Mutating a minibinder against DNA polymerase III subunit delta

The target was DNA polymerase III subunit delta from Staphylococcus, possibly a single domain of it.

Target sequence: NRSLEHNLFLLTEYIQKNNKVKAIQLVKDLIAMKEEPIKLLALITSNYRLFYQSKILSQKGYSGQQIAKTINVHPYRVKLALNQARHYHLESLLNIIDSCAETDYKLKSSYMDKQLILELFILSL

Starting binder: DDEDDFSSEELREFFEAVVDIFLNDEENGLYSDPEDREALKEVLIDGADYLGDDEIKEEIENA

A model of the two together, with the target as the first chain:
Amino acid sequence: NRSLEHNLFLLTEYIQKNNKVKAIQLVKDLIAMKEEPIKLLALITSNYRLFYQSKILSQKGYSGQQIAKTINVHPYRVKLALNQARHYHLESLLNIIDSCAETDYKLKSSYMDKQLILELFILSL
Amino acid sequence: DDEDDFSSEELREFFEAVVDIFLNDEENGLYSDPEDREALKEVLIDGADYLGDDEIKEEIENA
Repeated sequence: NRSLEHNLFLLTEYIQKNNKVKAIQLVKDLIAMKEEPIKLLALITSNYRLFYQSKILSQKGYSGQQIAKTINVHPYRVKLALNQARHYHLESLLNIIDSCAETDYKLKSSYMDKQLILELFILSL
Repeated sequence: DDEDDFSSEELREFFEAVVDIFLNDEENGLYSDPEDREALKEVLIDGADYLGDDEIKEEIENA
């Protein structure tokens, strides 16, 4: 009975480690527990935007405290986000964010099953 | 701490979720790389210090 924040943290870590089997299973479990695919995508998108915003500001010389103030996020969340983002290049994060936007469009406009759309998105990362 | 952007309760729940993932990583296998494990451990120790939770800090340090 893990919290949504717990599961979102796991999901992003499985994606980063390229463990698609566990990432897909976690998405299946969340939807079985009545989470909506559009909501899950919005939360995933929010995480990758946080990673990108934190990393680009850090590379420009901002401290964690300055980043937190700039993007209105608690300093501890920024510190964790920077740790999670350390294996990503900025270009990779932008590509993931672009893919999030494309997937959001598909979830709102396609006749395909929403769970399948989300799973294909996870596989494409 | 009652800052406008996050409640202390929400931050604590998030922190505790990440600690649980770290302490029980045998199941998930995410932090078998020692550099990854040590990096997350340091961030979690900082979180325990921020929240003033010496019991959780000791658990993290001993993992």

All structures and binding outcomes here were predicted by computation, and none was measured.

The first candidate combined L11S and D20S, and its predicted outcome against the starting binder was a loss. On the binder's first helix, L11 had rested against target H74 and Y76, and D20 against H6. S11 only grazed H74, and S20 lost its contact. Serine may have been too short at either site.

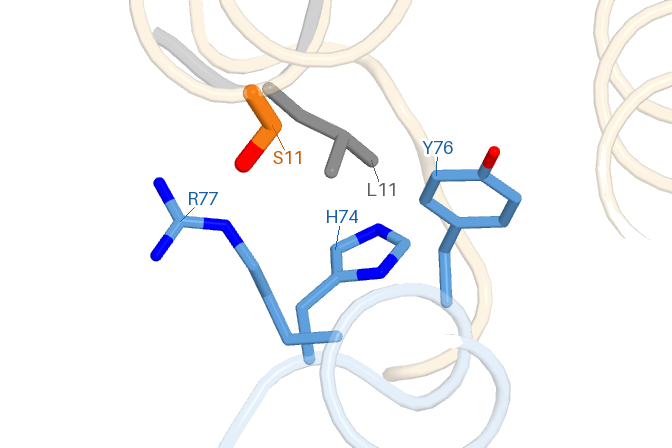
L11S near target H74, Y76 and R77, with the old side chain in gray, the new one in orange and target residues in blue. Only one of the repeated predictions is pictured each time, with dashes for its possible hydrogen bonds; the text follows the consensus of the predictions, so the two can differ.

With L30P, predicted affinity fell sharply. In the loop between the binder's helices, L30 had lain against target E13, Y14 and K17, with a backbone hydrogen bond to K17. Proline touched L10, E13 and Y14 but left K17, and nearby binder N28 let go of Y14. The rigid ring probably reshaped the loop.

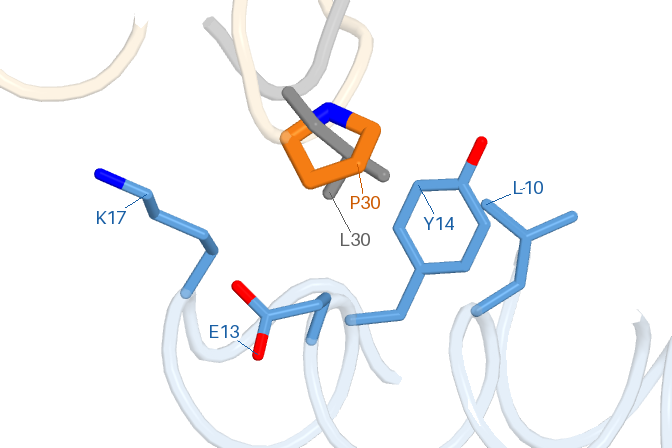
L30P with target L10, E13, Y14 and K17.

E10R was likely to be very detrimental to binding. E10, on the first helix, had only brushed target R77, yet the mutant could not be placed reliably on the target. A positive charge may have been unwelcome near that arginine.

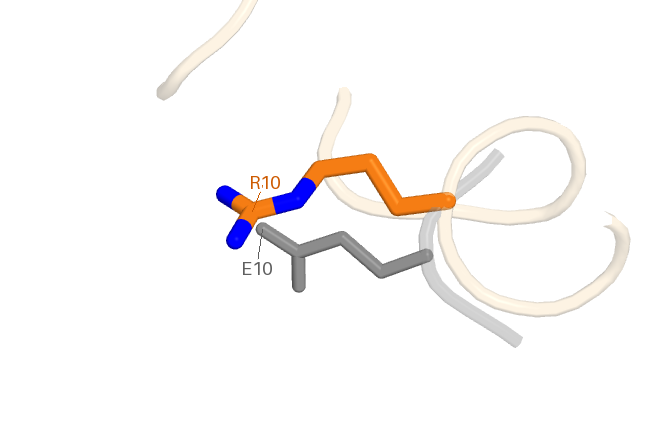
E10R, overlaid on the parent's pose, with no target residue close enough to show.

Together, D4F and A39D helped predicted binding. In the binder's N-terminal loop, D4 had made no lasting contact, whereas F4 spread across target A68, N72, V73, H74 and P75, a largely uncharged patch suited to an aromatic ring. On the second helix, A39 had only skimmed target N83 and R86, while D39 formed a salt bridge with R86. Either could explain the gain, and this candidate became the parent sequence.

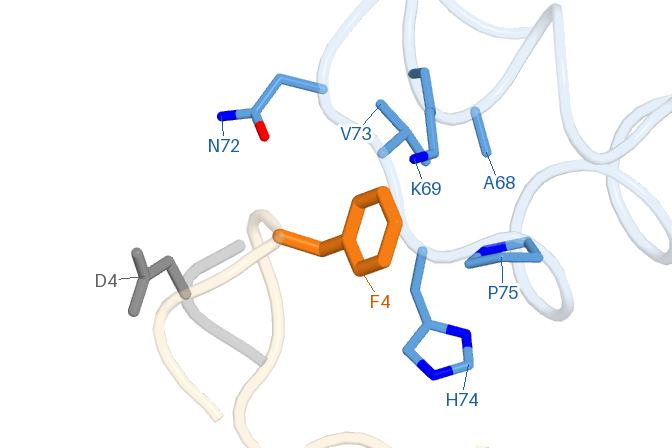
D4F with target A68, K69, N72, V73, H74 and P75, the old binder overlaid on the new pose.

For predicted binding, L40D with Y50F was strongly detrimental. On the second helix, L40 had lightly touched target L80 and N83, and Y50 had leaned on and hydrogen-bonded to H74. No dependable complex emerged. The cause could have been a charge beside greasy L80, the missing tyrosine hydroxyl, or both.

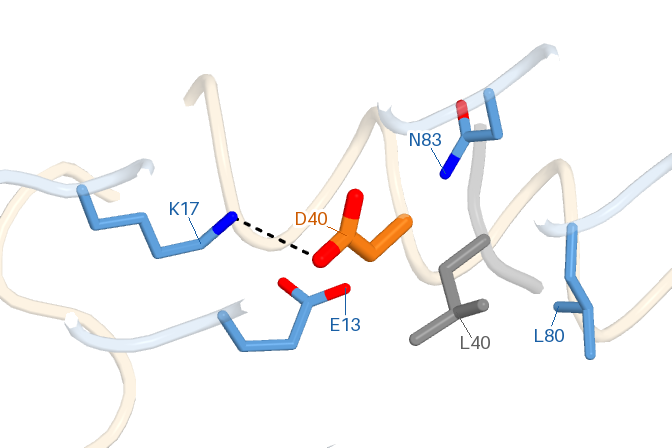
L40D with target E13, K17, L80 and N83.

L30P came up again, and against the new parent sequence the computed outcome was a large loss. L30 had still covered target E13, Y14 and K17, and this time the mutant's placement was uncertain. The same result in two backgrounds suggested that this loop tolerated proline poorly here.

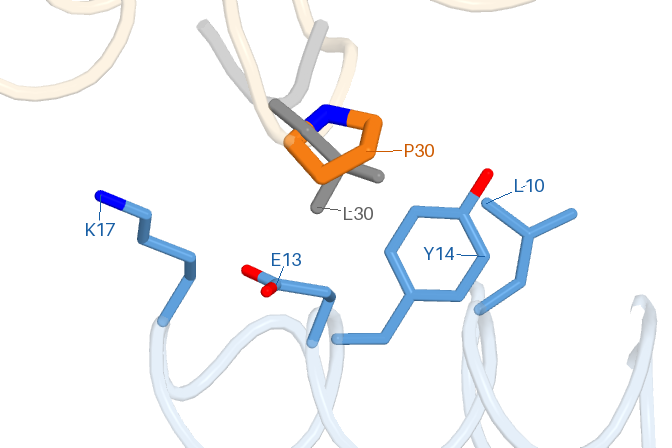
L30P near target L10, E13, Y14 and K17.

With E27D and G47A, modelled affinity dropped steeply. The backbone of loop residue E27 had hydrogen-bonded to target K22, and G47 on the second helix had sat just within reach of Y76. The model found no convincing arrangement. An added methyl may have crowded Y76, though the shorter acid could also have disturbed the loop.

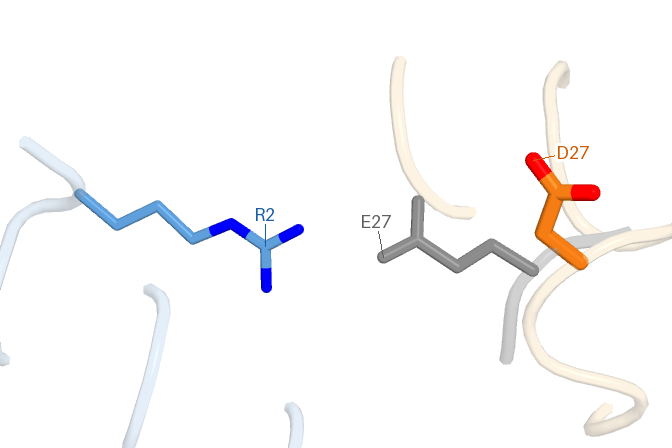
E27D with target R2.

A17P looked neutral for predicted binding. Alanine and proline both touched target H6 from the first helix. Binder D20 gained a hydrogen bond to H6 and F6 reached P75, while F4 slipped off N72, V73 and H74. These shifts may have cancelled out, and the parent sequence was kept.

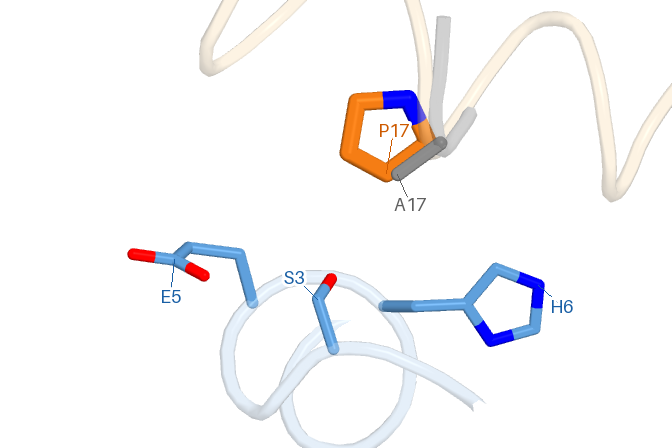
A17P with target S3, E5 and H6.

The F15L mutation hurt predicted binding. From the first helix, F15 had pressed against target Y76, which leucine hardly reached. Binder F4 also lost N72, and D20 lost H6. Being hydrophobic was apparently not enough here, and the larger ring seemed to matter.

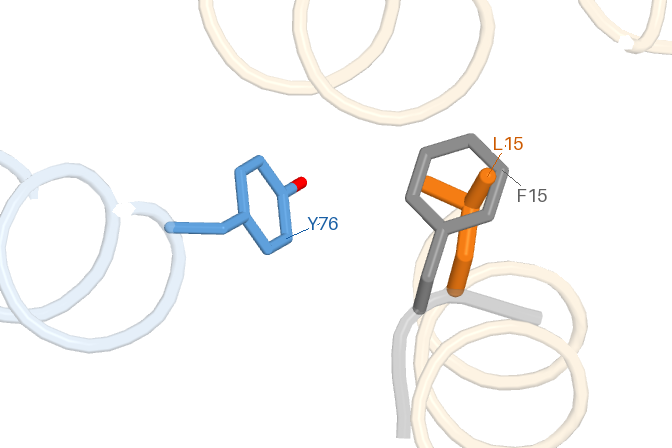
F15L with target Y76.

D5E was also detrimental in the prediction. In the N-terminal loop, D5 had nestled against target V73 and R77, forming a salt bridge with R77 and a hydrogen bond to the H74 backbone. Glutamate kept none of this, and neighboring F4 lost N72 and H74. Since the charge was unchanged, the site probably depended on aspartate's shorter reach.

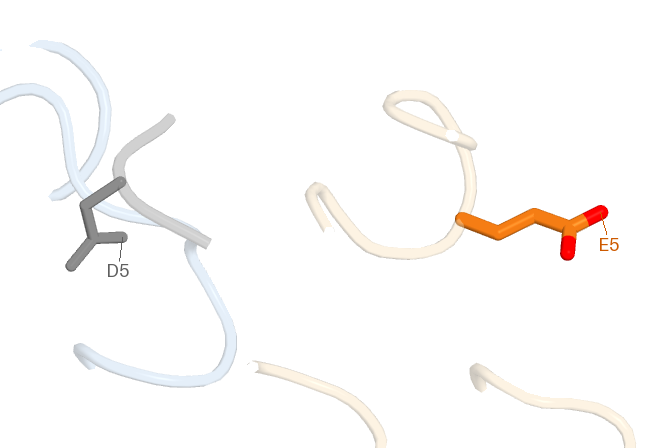
D5E, the old binder overlaid on the new pose, with no target residue close enough to show.

The predicted outcome for V43T with D46K was a heavy loss. On the second helix, V43 had sat among target Y76, K79, L80 and N83, its backbone hydrogen-bonded to Y76, while D46 formed a salt bridge with K79. The mutant had no trustworthy binding position. Threonine made a hydrophobic contact more polar and lysine faced K79 with a like charge, so either could have been responsible.

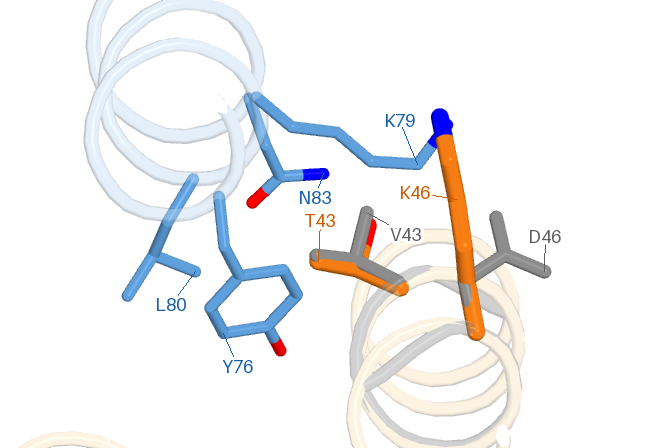
V43T and D46K, overlaid on the parent's pose, with target Y76, K79, L80 and N83.

With S8E, predicted affinity rose. S8, early in the first helix, had no persistent target contact, but the longer glutamate reached H74 and made a hydrogen bond. That bond plausibly outweighed the looser packing between binder D39 and target R86. This candidate became the parent sequence.

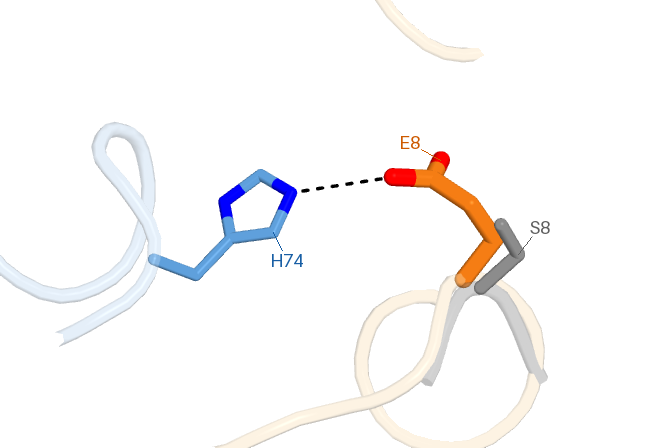
S8E with target H74.

A17E with N28E was likely beneficial for binding. E17 touched target H6 as alanine had, while in the connecting loop E28 gave up the hydrogen bond and packing that asparagine had made with Y14. Those contacts did not explain the gain. Changes elsewhere may have contributed: binder D5 and F6 engaged target R2, and F6 met E5, although F14, V18 and I21 each shed a contact. Both mutations were carried forward.

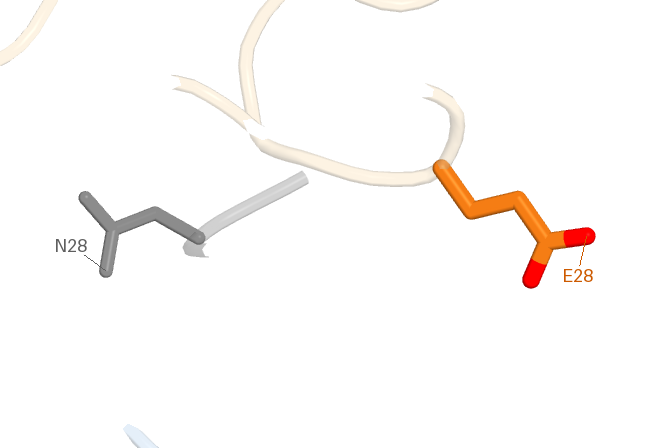
N28E, the old binder overlaid on the new pose, with no target residue close enough to show.

L11F with V18L hurt predicted binding badly. On the first helix, F11 kept leucine's contacts with target H74 and Y76, and L18 added L80 to valine's contact with F9. However, binder F4 lost A68 and N72, and D5 lost its backbone hydrogen bond to R2. The extra bulk may have nudged the N-terminal loop out of place.

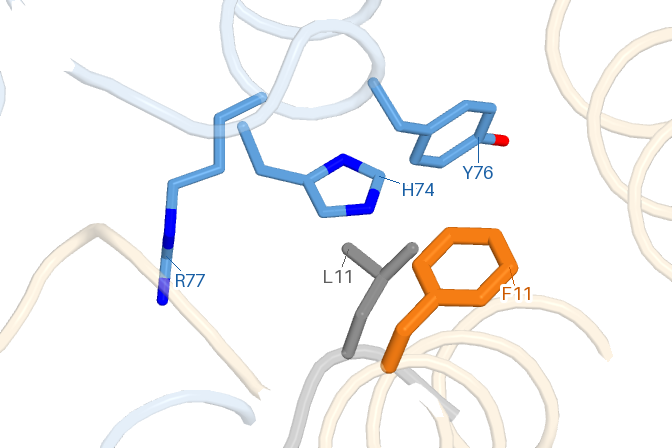
L11F with target H74, Y76 and R77.

For modelled binding, F6W with Y31K was highly detrimental. Binder F6 had touched target R2, E5 and R77, and tryptophan kept only E5 and R77. In the connecting loop, Y31 had lain against and hydrogen-bonded to target E13, but lysine did not engage it despite the opposite charge. Binder D36 also lost its salt bridge to K17. Either mutation may have spoiled the fit.

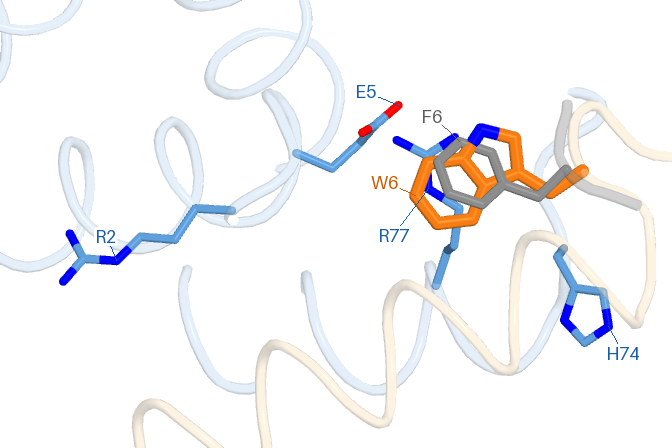
F6W with target R2, E5, H74 and R77.

D1E with V43R gave a large predicted loss, and the complex could not be modelled with confidence. D1, at the binder's tip, had no regular contact. V43 was the likelier culprit, since arginine brought bulk and positive charge to its site among target Y76, K79, L80 and N83, but it was not tested alone.

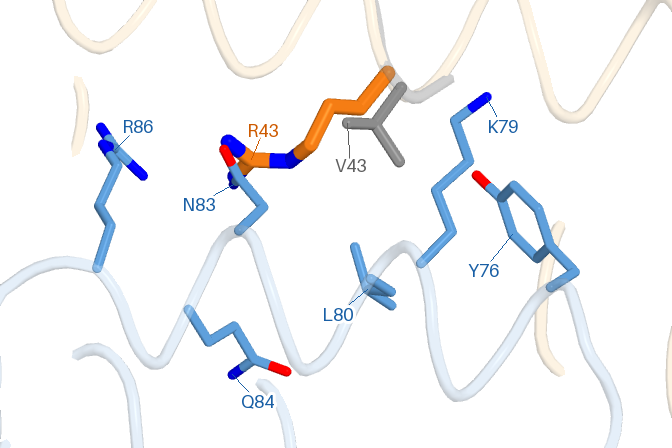
V43R, overlaid on the parent's pose, with target Y76, K79, L80, N83, Q84 and R86.

With L11F and L44H, expected affinity fell a long way. L11 had contacted target H74 and Y76, and L44 on the second helix had just grazed Y76. The mutant's position was unresolved. Phenylalanine again came under suspicion, but a polar histidine could equally have upset the packing between the binder's helices.

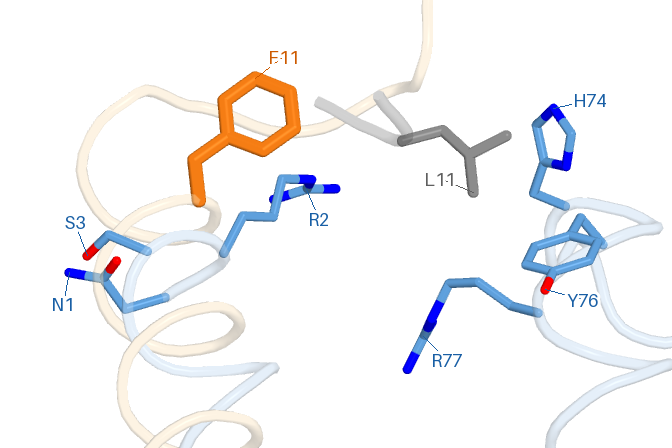
L11F, overlaid on the parent's pose, with target N1, R2, S3, H74, Y76 and R77.

D1I with E35A was predicted to be strongly detrimental. Neither the binder's tip nor position 35 on the second helix held a target contact before or after, so direct contacts offered no explanation. Elsewhere, binder E28 gained bonds to target Y14 and K22, while F4 lost A68 and P75 and D5 lost R2.

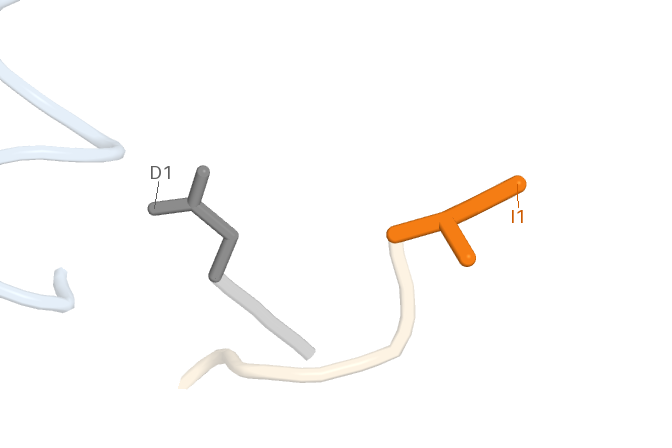
D1I, the old binder overlaid on the new pose, with no target residue close enough to show.

Y31H with Y50N hurt predicted binding severely, leaving no credible bound model. Binder Y31 had packed against and hydrogen-bonded to target E13, and Y50 had rested on H74. The smaller replacements may have been unable to cover the same surfaces, though their effects could not be separated.

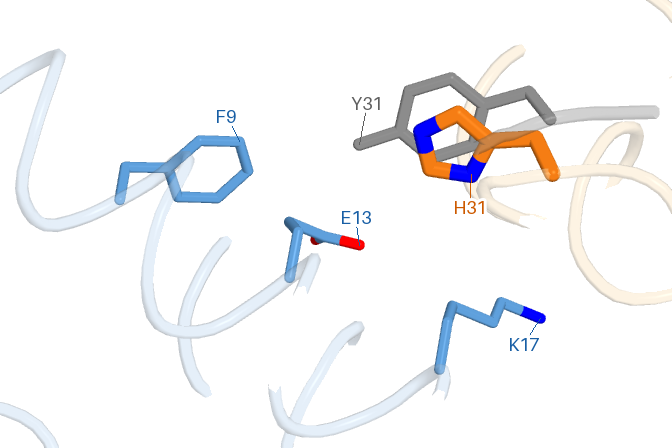
Y31H with target F9, E13 and K17.

The best design carried D4F, S8E, A17E, N28E and A39D. Its interface was modelled with confidence, and it was predicted to bind far better than the starting binder.

Final binder: DDEFDFSEEELREFFEEVVDIFLNDEEEGLYSDPEDREDLKEVLIDGADYLGDDEIKEEIENA

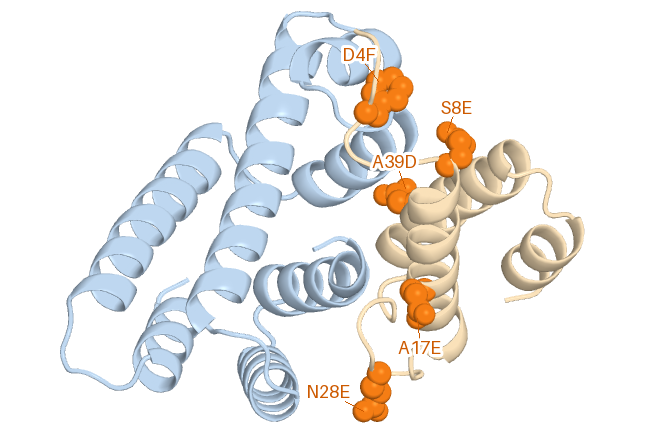
The final complex, with the target in pale blue, the binder in pale orange and side chains that differ from the start as orange spheres.

The predictions favored a hydrophobic center, with binder L11 and F15 against target Y76, F14 against L80, and V18, I21 and L40 against F9. Compact V43 sat between Y76 and L80, L30 lay along Y14, and tyrosines at 31 and 50 met E13 and H74. At the binder's N-terminus, they favored F4 over the target patch from A68 to P75, F6 beside R2 and R77, and specifically aspartate at position 5.

Around that center, the models favored acids facing the target's basic and histidine side chains: binder D5 with R77, E8 with H74, E10 with R2, D36 with K17 and R86, D39 with R86, and D46 with K79. Single mutations argued against glutamate at 5, arginine at 10, leucine at 15 and proline at 30. Paired mutations suggested, less certainly, avoiding a change of size at 11, polar residues at 40 and 43, a positive charge at 46, and replacement of the tyrosines at 31 and 50.